Design review of a nanobody against an HPr-related protein

The starting design is a 118-residue nanobody (VHH) modelled against an HPr-related protein of the phosphotransferase system from Eubacteriales. Every structure here is computed, and every effect comes from how a predicted interface is rated, with nothing measured.

Target sequence: MKTLTARIKVPEGLHVKPASKIFMEARKYGCRITAFGSERQADCKNIMELLSLEAAFGEELRFEFDGAGEEKAREAFKLLLRET

Starting design: QVQLQESGGGLVQPGGSLRLSCIASGRTDANDTPGWFRQVPGKERTFVSGISPSSRRDYYVNSVKGRFTISRDRAKNTVYLQMNSLKPEDTAVYYCAAIEEGIDFLYWGQGTQVTVSS

Computed backbone of the complex, before any changes:
Amino acid sequence: MKTLTARIKVPEGLHVKPASKIFMEARKYGCRITAFGSERQADCKNIMELLSLEAAFGEELRFEFDGAGEEKAREAFKLLLRET
Amino acid sequence: QVQLQESGGGLVQPGGSLRLSCIASGRTDANDTPGWFRQVPGKERTFVSGISPSSRRDYYVNSVKGRFTISRDRAKNTVYLQMNSLKPEDTAVYYCAAIEEGIDFLYWGQGTQVTVSS
């Protein structure tokens, strides 16, 4: 299992566009990818769960990558989340 | 490809109720993920409510929890949003949306105006 913590850098928060980018990236890997917000968690392969996090600008999310390709998935998310 | 059409919007007084409908036409999948979004002029569309077919859970943003109820009639290819205890801040254009499995897109309807005003 690998982990990554990142802050939401989009002023509108985790709205449709950034949530879609996370969703599409997560689908490239076989591992389970879970995002943890302050009150909720989301399967990153389920866009409605991602949107339900309601992650605001500056909010810190913790990601867990568990399974096949977990290291590559974490590295890809590290780059993706620099701009989200 | 999926086409969505919203209906049921209108003008209502605070505390009132409306029921929105979203009829899907074209190719529909058991794996599509239906949802409702809303947009206030000058702002981005924001999530309101959605259904995950796989988890069998309904999802709501905190501002509408306990007041709005999403439901789906698969036989009619229709998704509903029951909106109770409406407030002026619920005033927006409401859009339904779906993700078609394997395409990585959200499909949007044309929107229906909801106005909550005295």
């Amino acid at each position: 299992m690998k982990t990554l913590t990142a802050r939401i850098k989009v002023p509108e928060g985790l709205h449709v566009k950034p949530a879609s980018k996370i969703f599409m990236e997560a689908r490239k890997y076989g591992c389970r990818i879970t995002a943890f917000g302050s009150e909720r968690q989301a399967d990153c392969k389920n866009i409605m769960e991602l949107l339900s996090l309601e992650a605001a600008f500056g909010e810190e999310l913790r990601f867990e990558f568990d399974g096949a390709g977990e290291e590559k998935a974490r590295e890809a998310f590290k780059l993706l989340l620099r701009e989200t | 490809q999926v086409q969505l059409q919203e209906s049921g919007g209108g003008l209502v007084q605070p505390g009132g109720s409306l029921r929105l409908s979203c009829i899907a036409s074209g190719r529909t999948d058991a794996n599509d993920t239906p949802g409702w979004f809303r947009q206030v002029p000058g702002k981005e569309r924001t999530f309101v409510s959605g259904i995950s077919p796989s988890s069998r859970r309904d999802y709501y943003v905190n501002s509408v929890k306990g007041r709005f109820t999403i439901s789906r009639d698969r036989a009619k290819n229709t998704v509903y949003l029951q909106m109770n205890s409406l407030k002026p801040e619920d005033t927006a254009v409401y859009y339904c949306a779906a993700i078609e499995e394997g395409i990585d897109f959200l499909y949007w309807g044309q929107g229906t105006q909801v106005t909550v005003s005295s």

Residues are numbered sequentially along each chain, without an antibody numbering scheme. The nanobody meets a largely helical target surface with its framework as well as its loops. Framework F37 rests on target V16 and L51, and framework F47 on target M48, L51 and S52. T33 in CDR1 and Y59 in CDR2 also lie against target M48. Y59 hydrogen bonds to target E49, and the binder's S52 to target N46. In CDR3, I99 contacts target I47 and D104 contacts target M24. The framework stretch from Y60 to N62 makes hydrogen bonds to target R40 and E54, while binder K65 sits close to the like charge of R40.

The first design carries P34I in CDR1, and the predicted verdict is an improved binder. The proline only grazes target M48, and the isoleucine has no steady target contact. The interface changes elsewhere: binder E44 settles against target H15, and binder R57 forms a salt bridge with target E49 as Y59 loses its hydrogen bond to that residue. Replacing proline frees the backbone and restores an amide hydrogen, so the gain may come from how the loop and adjoining strand sit. This design becomes the current lead.

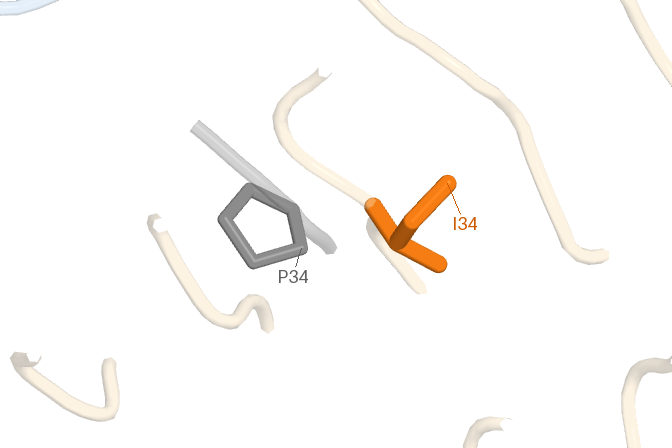
P34I is shown with the old side chain in gray and the new one in orange; target residues, blue in these close-ups, are too distant to be drawn here. Only one of the repeated predictions is pictured each time, with dashes for its possible hydrogen bonds; some don't hold up in repeat predictions, and the text doesn't count them.

Next door in CDR1, the T33E mutant looks like an improvement in the model. Threonine packs against target M48, whereas glutamate only brushes it and gains no salt bridge or hydrogen bond to the target. The contacts do not explain the gain, though a charged side chain may be comfortable here if it can reach solvent. T33E joins P34I in the current lead.

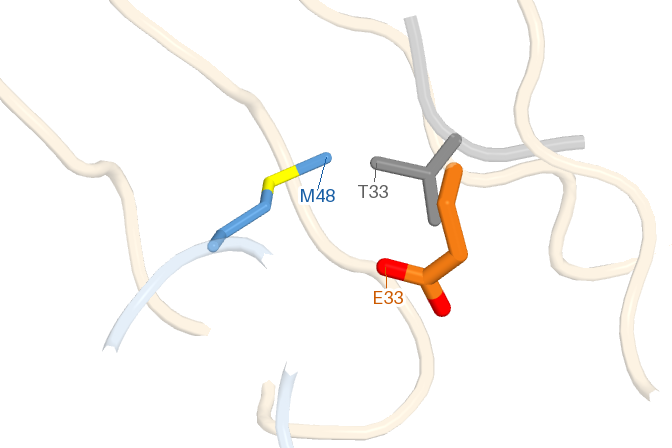
T33E is shown with target M48.

On this prediction, G102T in CDR3 would make binding about the same. Glycine is at the fringe of target M24, and threonine makes glancing contact with both M24 and R27. There seems to be room for a small side chain but little for it to grip. The mutation is not kept.

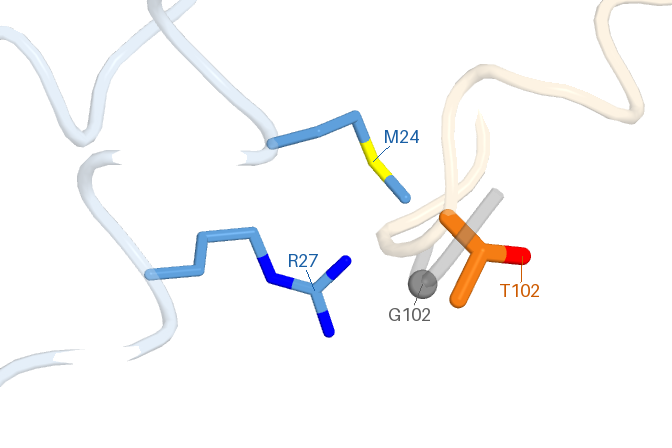
G102T is shown with target M24 and R27.

E33L in CDR1 together with L106M in CDR3 is expected to weaken binding. L33 packs on target M48 and M106 on target V16, where each of the old residues has only a light touch. Both look like sensible hydrophobic pairings, yet the added contact does not yield a better design. This pair alone cannot show which mutation is responsible, and the current lead stands.

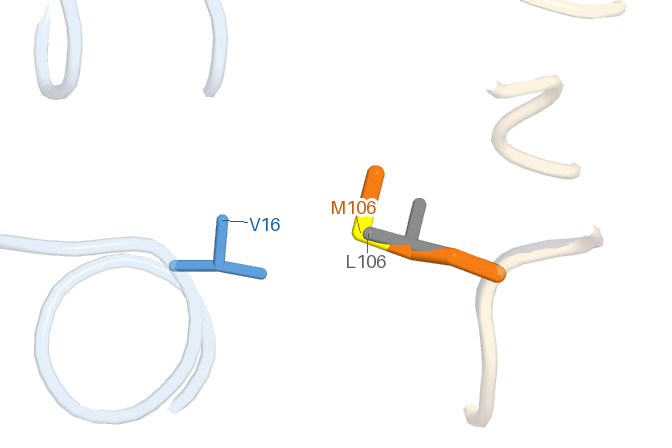
L106M, one of the paired mutations, is shown with target V16.

For G50I in CDR2, the predicted verdict is a severely impaired binder. The glycine just reaches target M48, and with isoleucine in its place the model cannot position the nanobody with confidence. Since neighbouring binder residues F47 and Y59 both press on M48, a likely reading is that a branched side chain takes up space the methionine needs. G50 stays.

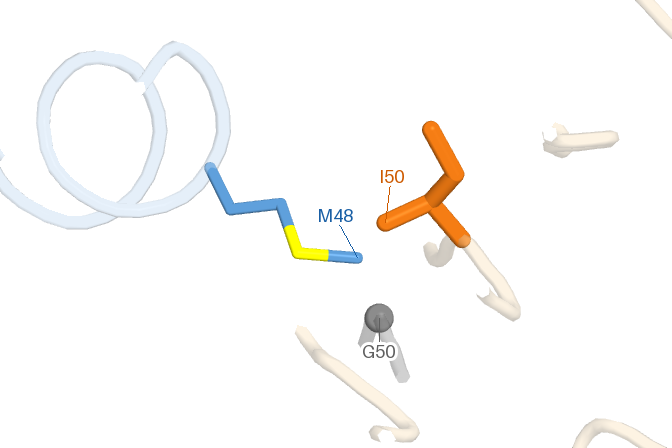
G50I is shown with target M48.

The E101D mutant, in CDR3, looks like a wash in the prediction. Either acid only skims target R27. The charges are complementary, but neither forms a salt bridge, so shortening the side chain apparently has little to disturb. The current lead keeps E101.

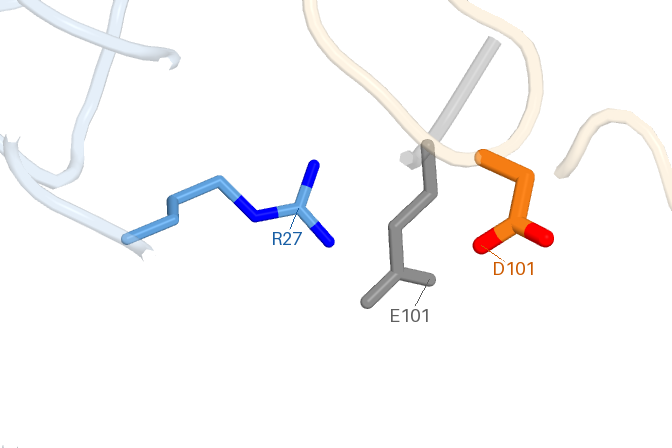
E101D is shown with target R27.

On this prediction, E33V would make binding weaker. Valine sits more firmly on target M48 than glutamate does, while framework E44 loses its backbone hydrogen bond to target E12 and its contact with target H15. Closer packing in CDR1 may come with a small shift that loosens another edge of the interface. Valine also resembles the original threonine in shape, and both fare worse than glutamate, which stays.

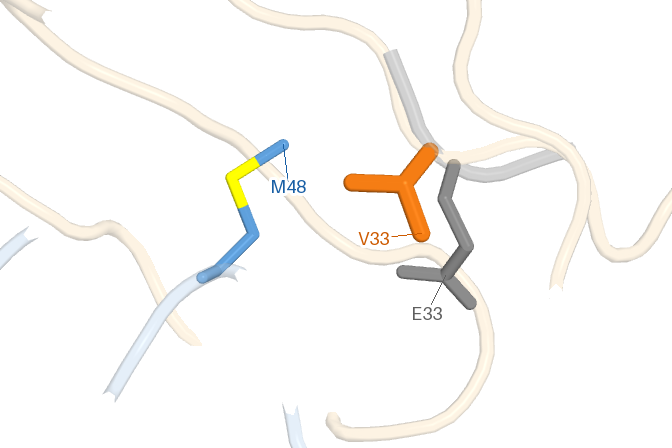
E33V is shown with target M48.

E33L on its own is expected to weaken binding. Here the leucine only grazes target I47 and M48, and binder E44 again lets go of target E12 and H15. The leucine is therefore enough to account for the earlier setback with L106M, whose own effect remains unknown. Tighter packing on M48 cannot be the whole problem at position 33, since this variant loses without it. It is set aside.

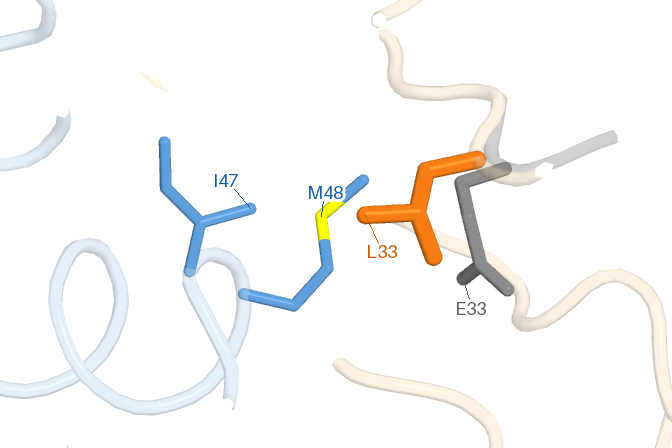
E33L is shown with target I47 and M48.

For I34M in CDR1, the predicted verdict is an equivalent binder. In this comparison both side chains have only marginal contact with target M48, which suggests that either hydrophobic residue can serve a mostly structural role. The backbone hydrogen bond from binder E44 to target E12 disappears at no clear cost, so that bond alone is unlikely to decide an outcome. I34 is retained.

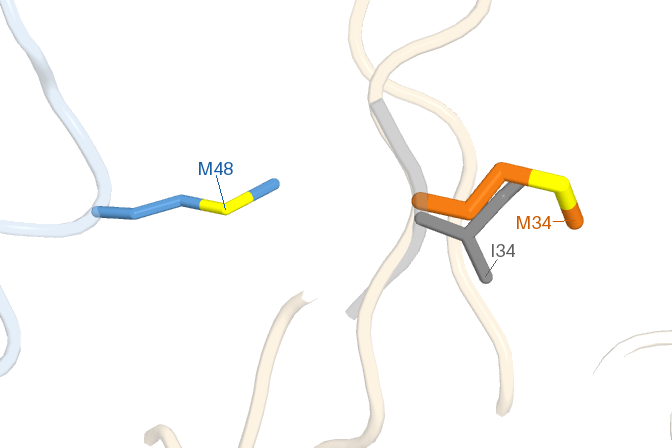
I34M is shown with target M48.

The E33F mutant looks like a step backward in the model. The aromatic ring lies against target I47 and M48, a fuller contact than glutamate makes, and binder E44 once more loses its hold on target E12 and H15. Small, medium and aromatic hydrophobic residues all fall short at position 33. That suggests the charge or polarity of glutamate matters more than size, although no partner for it is evident. E33 remains in the current lead.

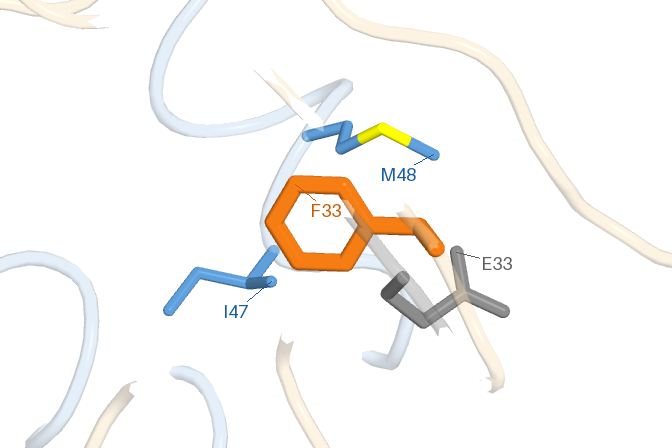
E33F is shown with target I47 and M48.

On this prediction, G50W would make binding much weaker. The largest side chain replaces a glycine that is already within touching distance of target M48, and no reliable binding arrangement emerges. Tryptophan can pack well against methionine when it has room, but it probably has none here. The mutation is dropped.

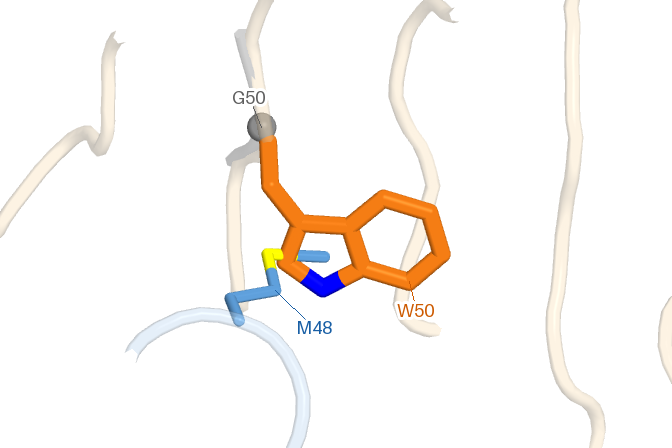
G50W is laid onto the earlier design's pose, with target M48.

G102N is expected to leave binding essentially as is. Asparagine gives up the glycine's faint contact with target M24 and finds no steady partner. Binder I103 comes to rest on target I47, while the E44 backbone bond to target E12 is lost. As with threonine, this part of CDR3 seems to absorb a small polar residue without benefit, and the current lead is unchanged.

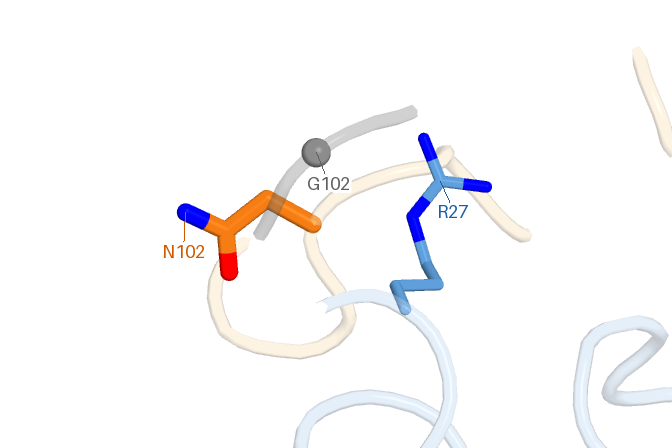
G102N is shown with target R27.

For G50Y, the predicted verdict is a severely impaired binder. The glycine's light contact with target M48 gives way to a complex that the model cannot place dependably. Tyrosine offers a hydroxyl as well as a ring, yet it meets the same fate as isoleucine and tryptophan. Bulk is the common feature, so crowding is the simplest inference, and glycine is kept.

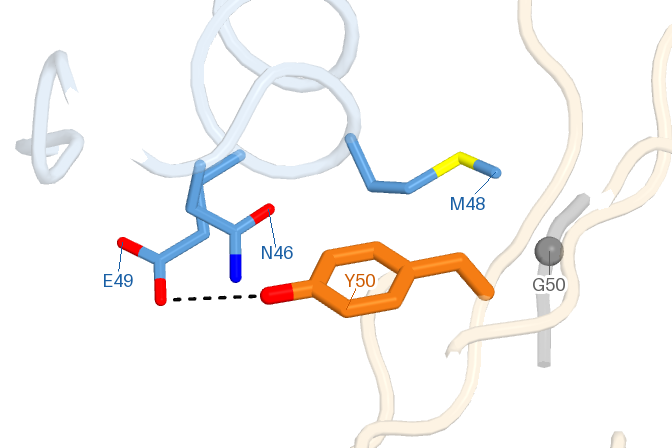
G50Y is shown with target N46, M48 and E49.

The mutant combining D32L in CDR1 with D104P in CDR3 looks like an improvement in the model. Position 32 has no steady target contact before or after. D104 has none in the current lead either, despite touching target M24 in the starting design, but P104 nestles against target S20, F23, M24 and I47. Binder F105 also gains packing on target I47 and L51. A compact nonpolar ring suits this mostly hydrophobic patch better than a carboxylate, and proline may steady the loop so that F105 can engage. The contacts point toward D104P, but neither mutation is tested alone. Both pass into the current lead.

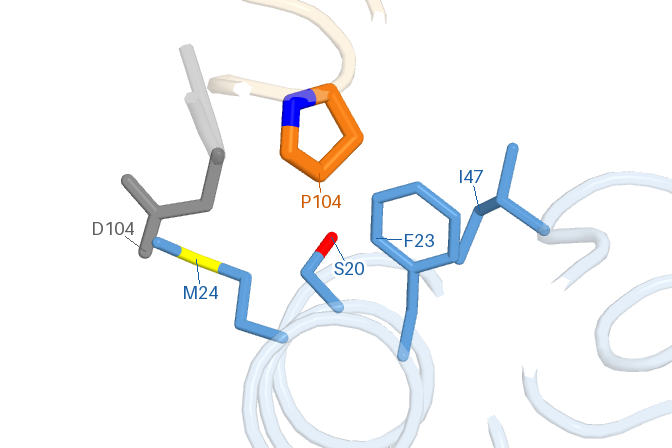
D104P, one of the paired mutations, is shown with target S20, F23, M24 and I47.

On this prediction, E100L in CDR3 would make no real difference to binding. Neither glutamate nor leucine holds a contact with the target, even though the adjacent I99 is an interface residue. A hydrophobic side chain presumably gains nothing without a surface to bury against. E100 stays.

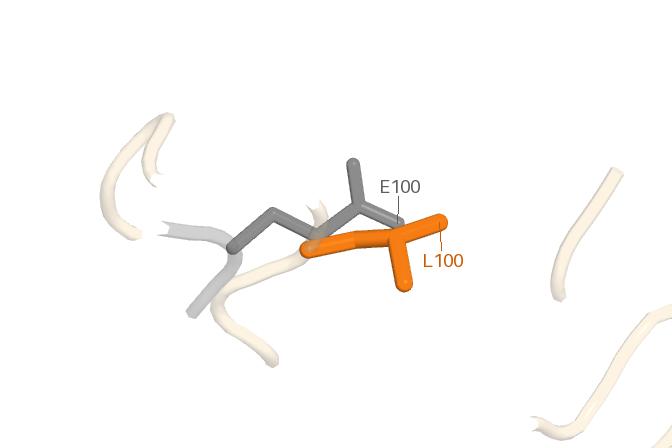
E100L is shown, with no target residue near enough to be drawn.

G102T, now in the loop that carries P104, is expected to leave binding about as is. Threonine again brushes target M24 and R27, where glycine brushes only M24. A hydrogen bond appears between framework N62 and target E39 without a clear benefit. Position 102 appears tolerant with either version of CDR3, and the mutation is not carried forward.

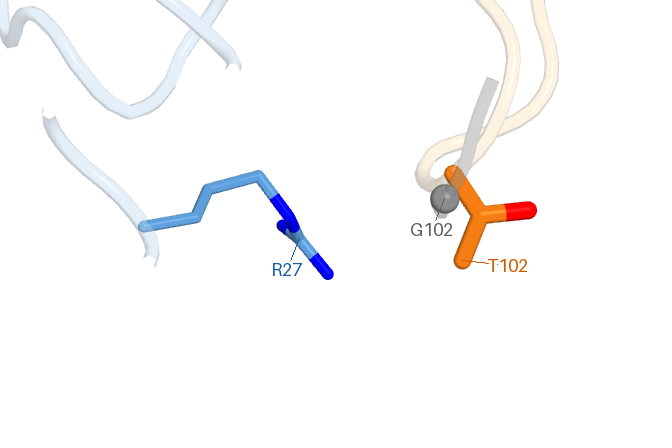
G102T is shown with target R27.

For R57V in CDR2 combined with P104N in CDR3, the predicted verdict is a severely impaired binder. Valine cannot make the arginine's salt bridge to target E49 and has no steady contact of its own. N104 keeps contact with target M24 and hydrogen bonds to target R27, but gives up S20, F23 and I47, and binder F105 comes away from target I47 and L51. New packing of binder E33 on target M48 and binder F47 on target S52 does not compensate. Both the lost charge pair and the lost hydrophobic cluster are plausible causes, and their shares cannot be separated. Neither mutation is kept.

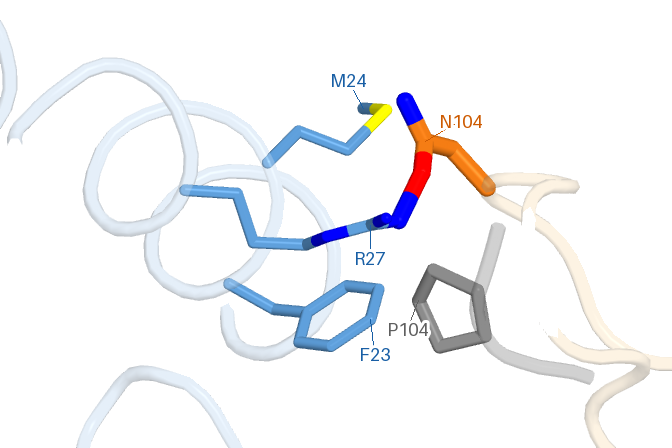
P104N is shown with target F23, M24 and R27, with the old binder laid onto the new pose.

The S55T mutant, in CDR2, looks like a wash in the prediction. Serine makes no steady target contact, and the slightly larger threonine only just reaches target N46. So small a change at the rim seems to matter little, and the current lead keeps S55.

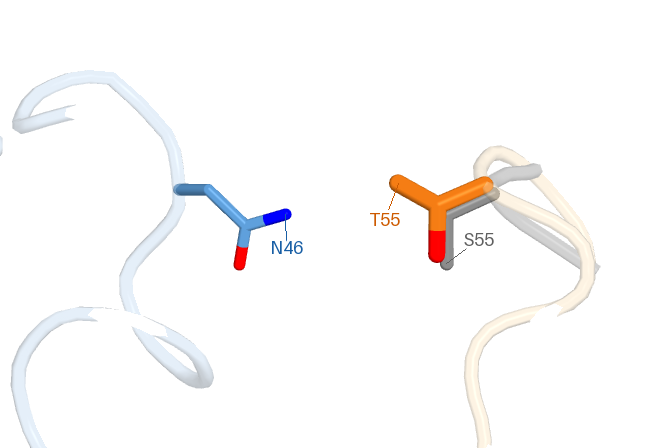
S55T is shown with target N46.

On this prediction, R56G in CDR2 would make binding about the same. Neither the arginine nor the glycine engages the target. Unlike the neighbouring R57, this positive charge has no partner across the interface, which probably explains why it can go at no clear cost. The current lead is unchanged.

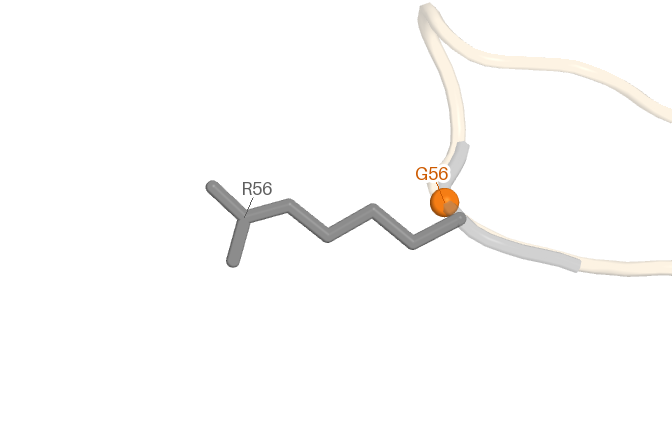
R56G is shown, with no target residue near enough to be drawn.

The best design overall carries D32L, T33E, P34I and D104P. It is predicted to be a far better binder than the starting design, though confidence in its modelled interface is only moderate.

Final design: QVQLQESGGGLVQPGGSLRLSCIASGRTDANLEIGWFRQVPGKERTFVSGISPSSRRDYYVNSVKGRFTISRDRAKNTVYLQMNSLKPEDTAVYYCAAIEEGIPFLYWGQGTQVTVSS

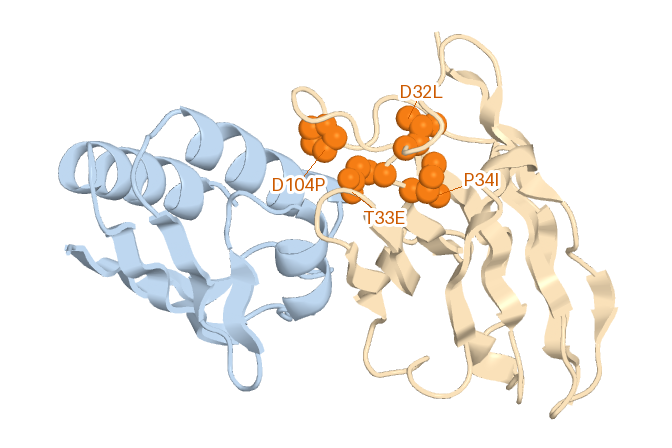
The final complex is shown with the target in pale blue, the binder in pale orange and the side chains that differ from the start as orange spheres.

The predictions favor a binder that covers the target's hydrophobic helical surface with nonpolar side chains. Framework F37, F47 and W108, along with Y59, cover target V16, M48 and L51. In CDR3, I99 and F105 meet target I47, and a compact proline at 104 fits against target S20, F23, M24 and I47. Around this core, the favored design pairs R57 with target E49, hydrogen bonds Y59 to target N46 and N62 to target R40 and E54, and rests E44 against target H15. Many of these residues are never mutated, so their importance is inferred from the modelled contacts. The like-charge approaches of binder E44 to target E12 and binder K65 to target R40 also remain untested.

In CDR1, the predictions favor glutamate at 33 and isoleucine or methionine over proline at 34, although these make little direct contact. The substitutions tried at binder positions 55, 56 and 100 to 102 offer no clear gain. The predictions argue against hydrophobic residues at 33, against giving up R57 and P104 together, and strongly against a bulky replacement for G50 beside target M48.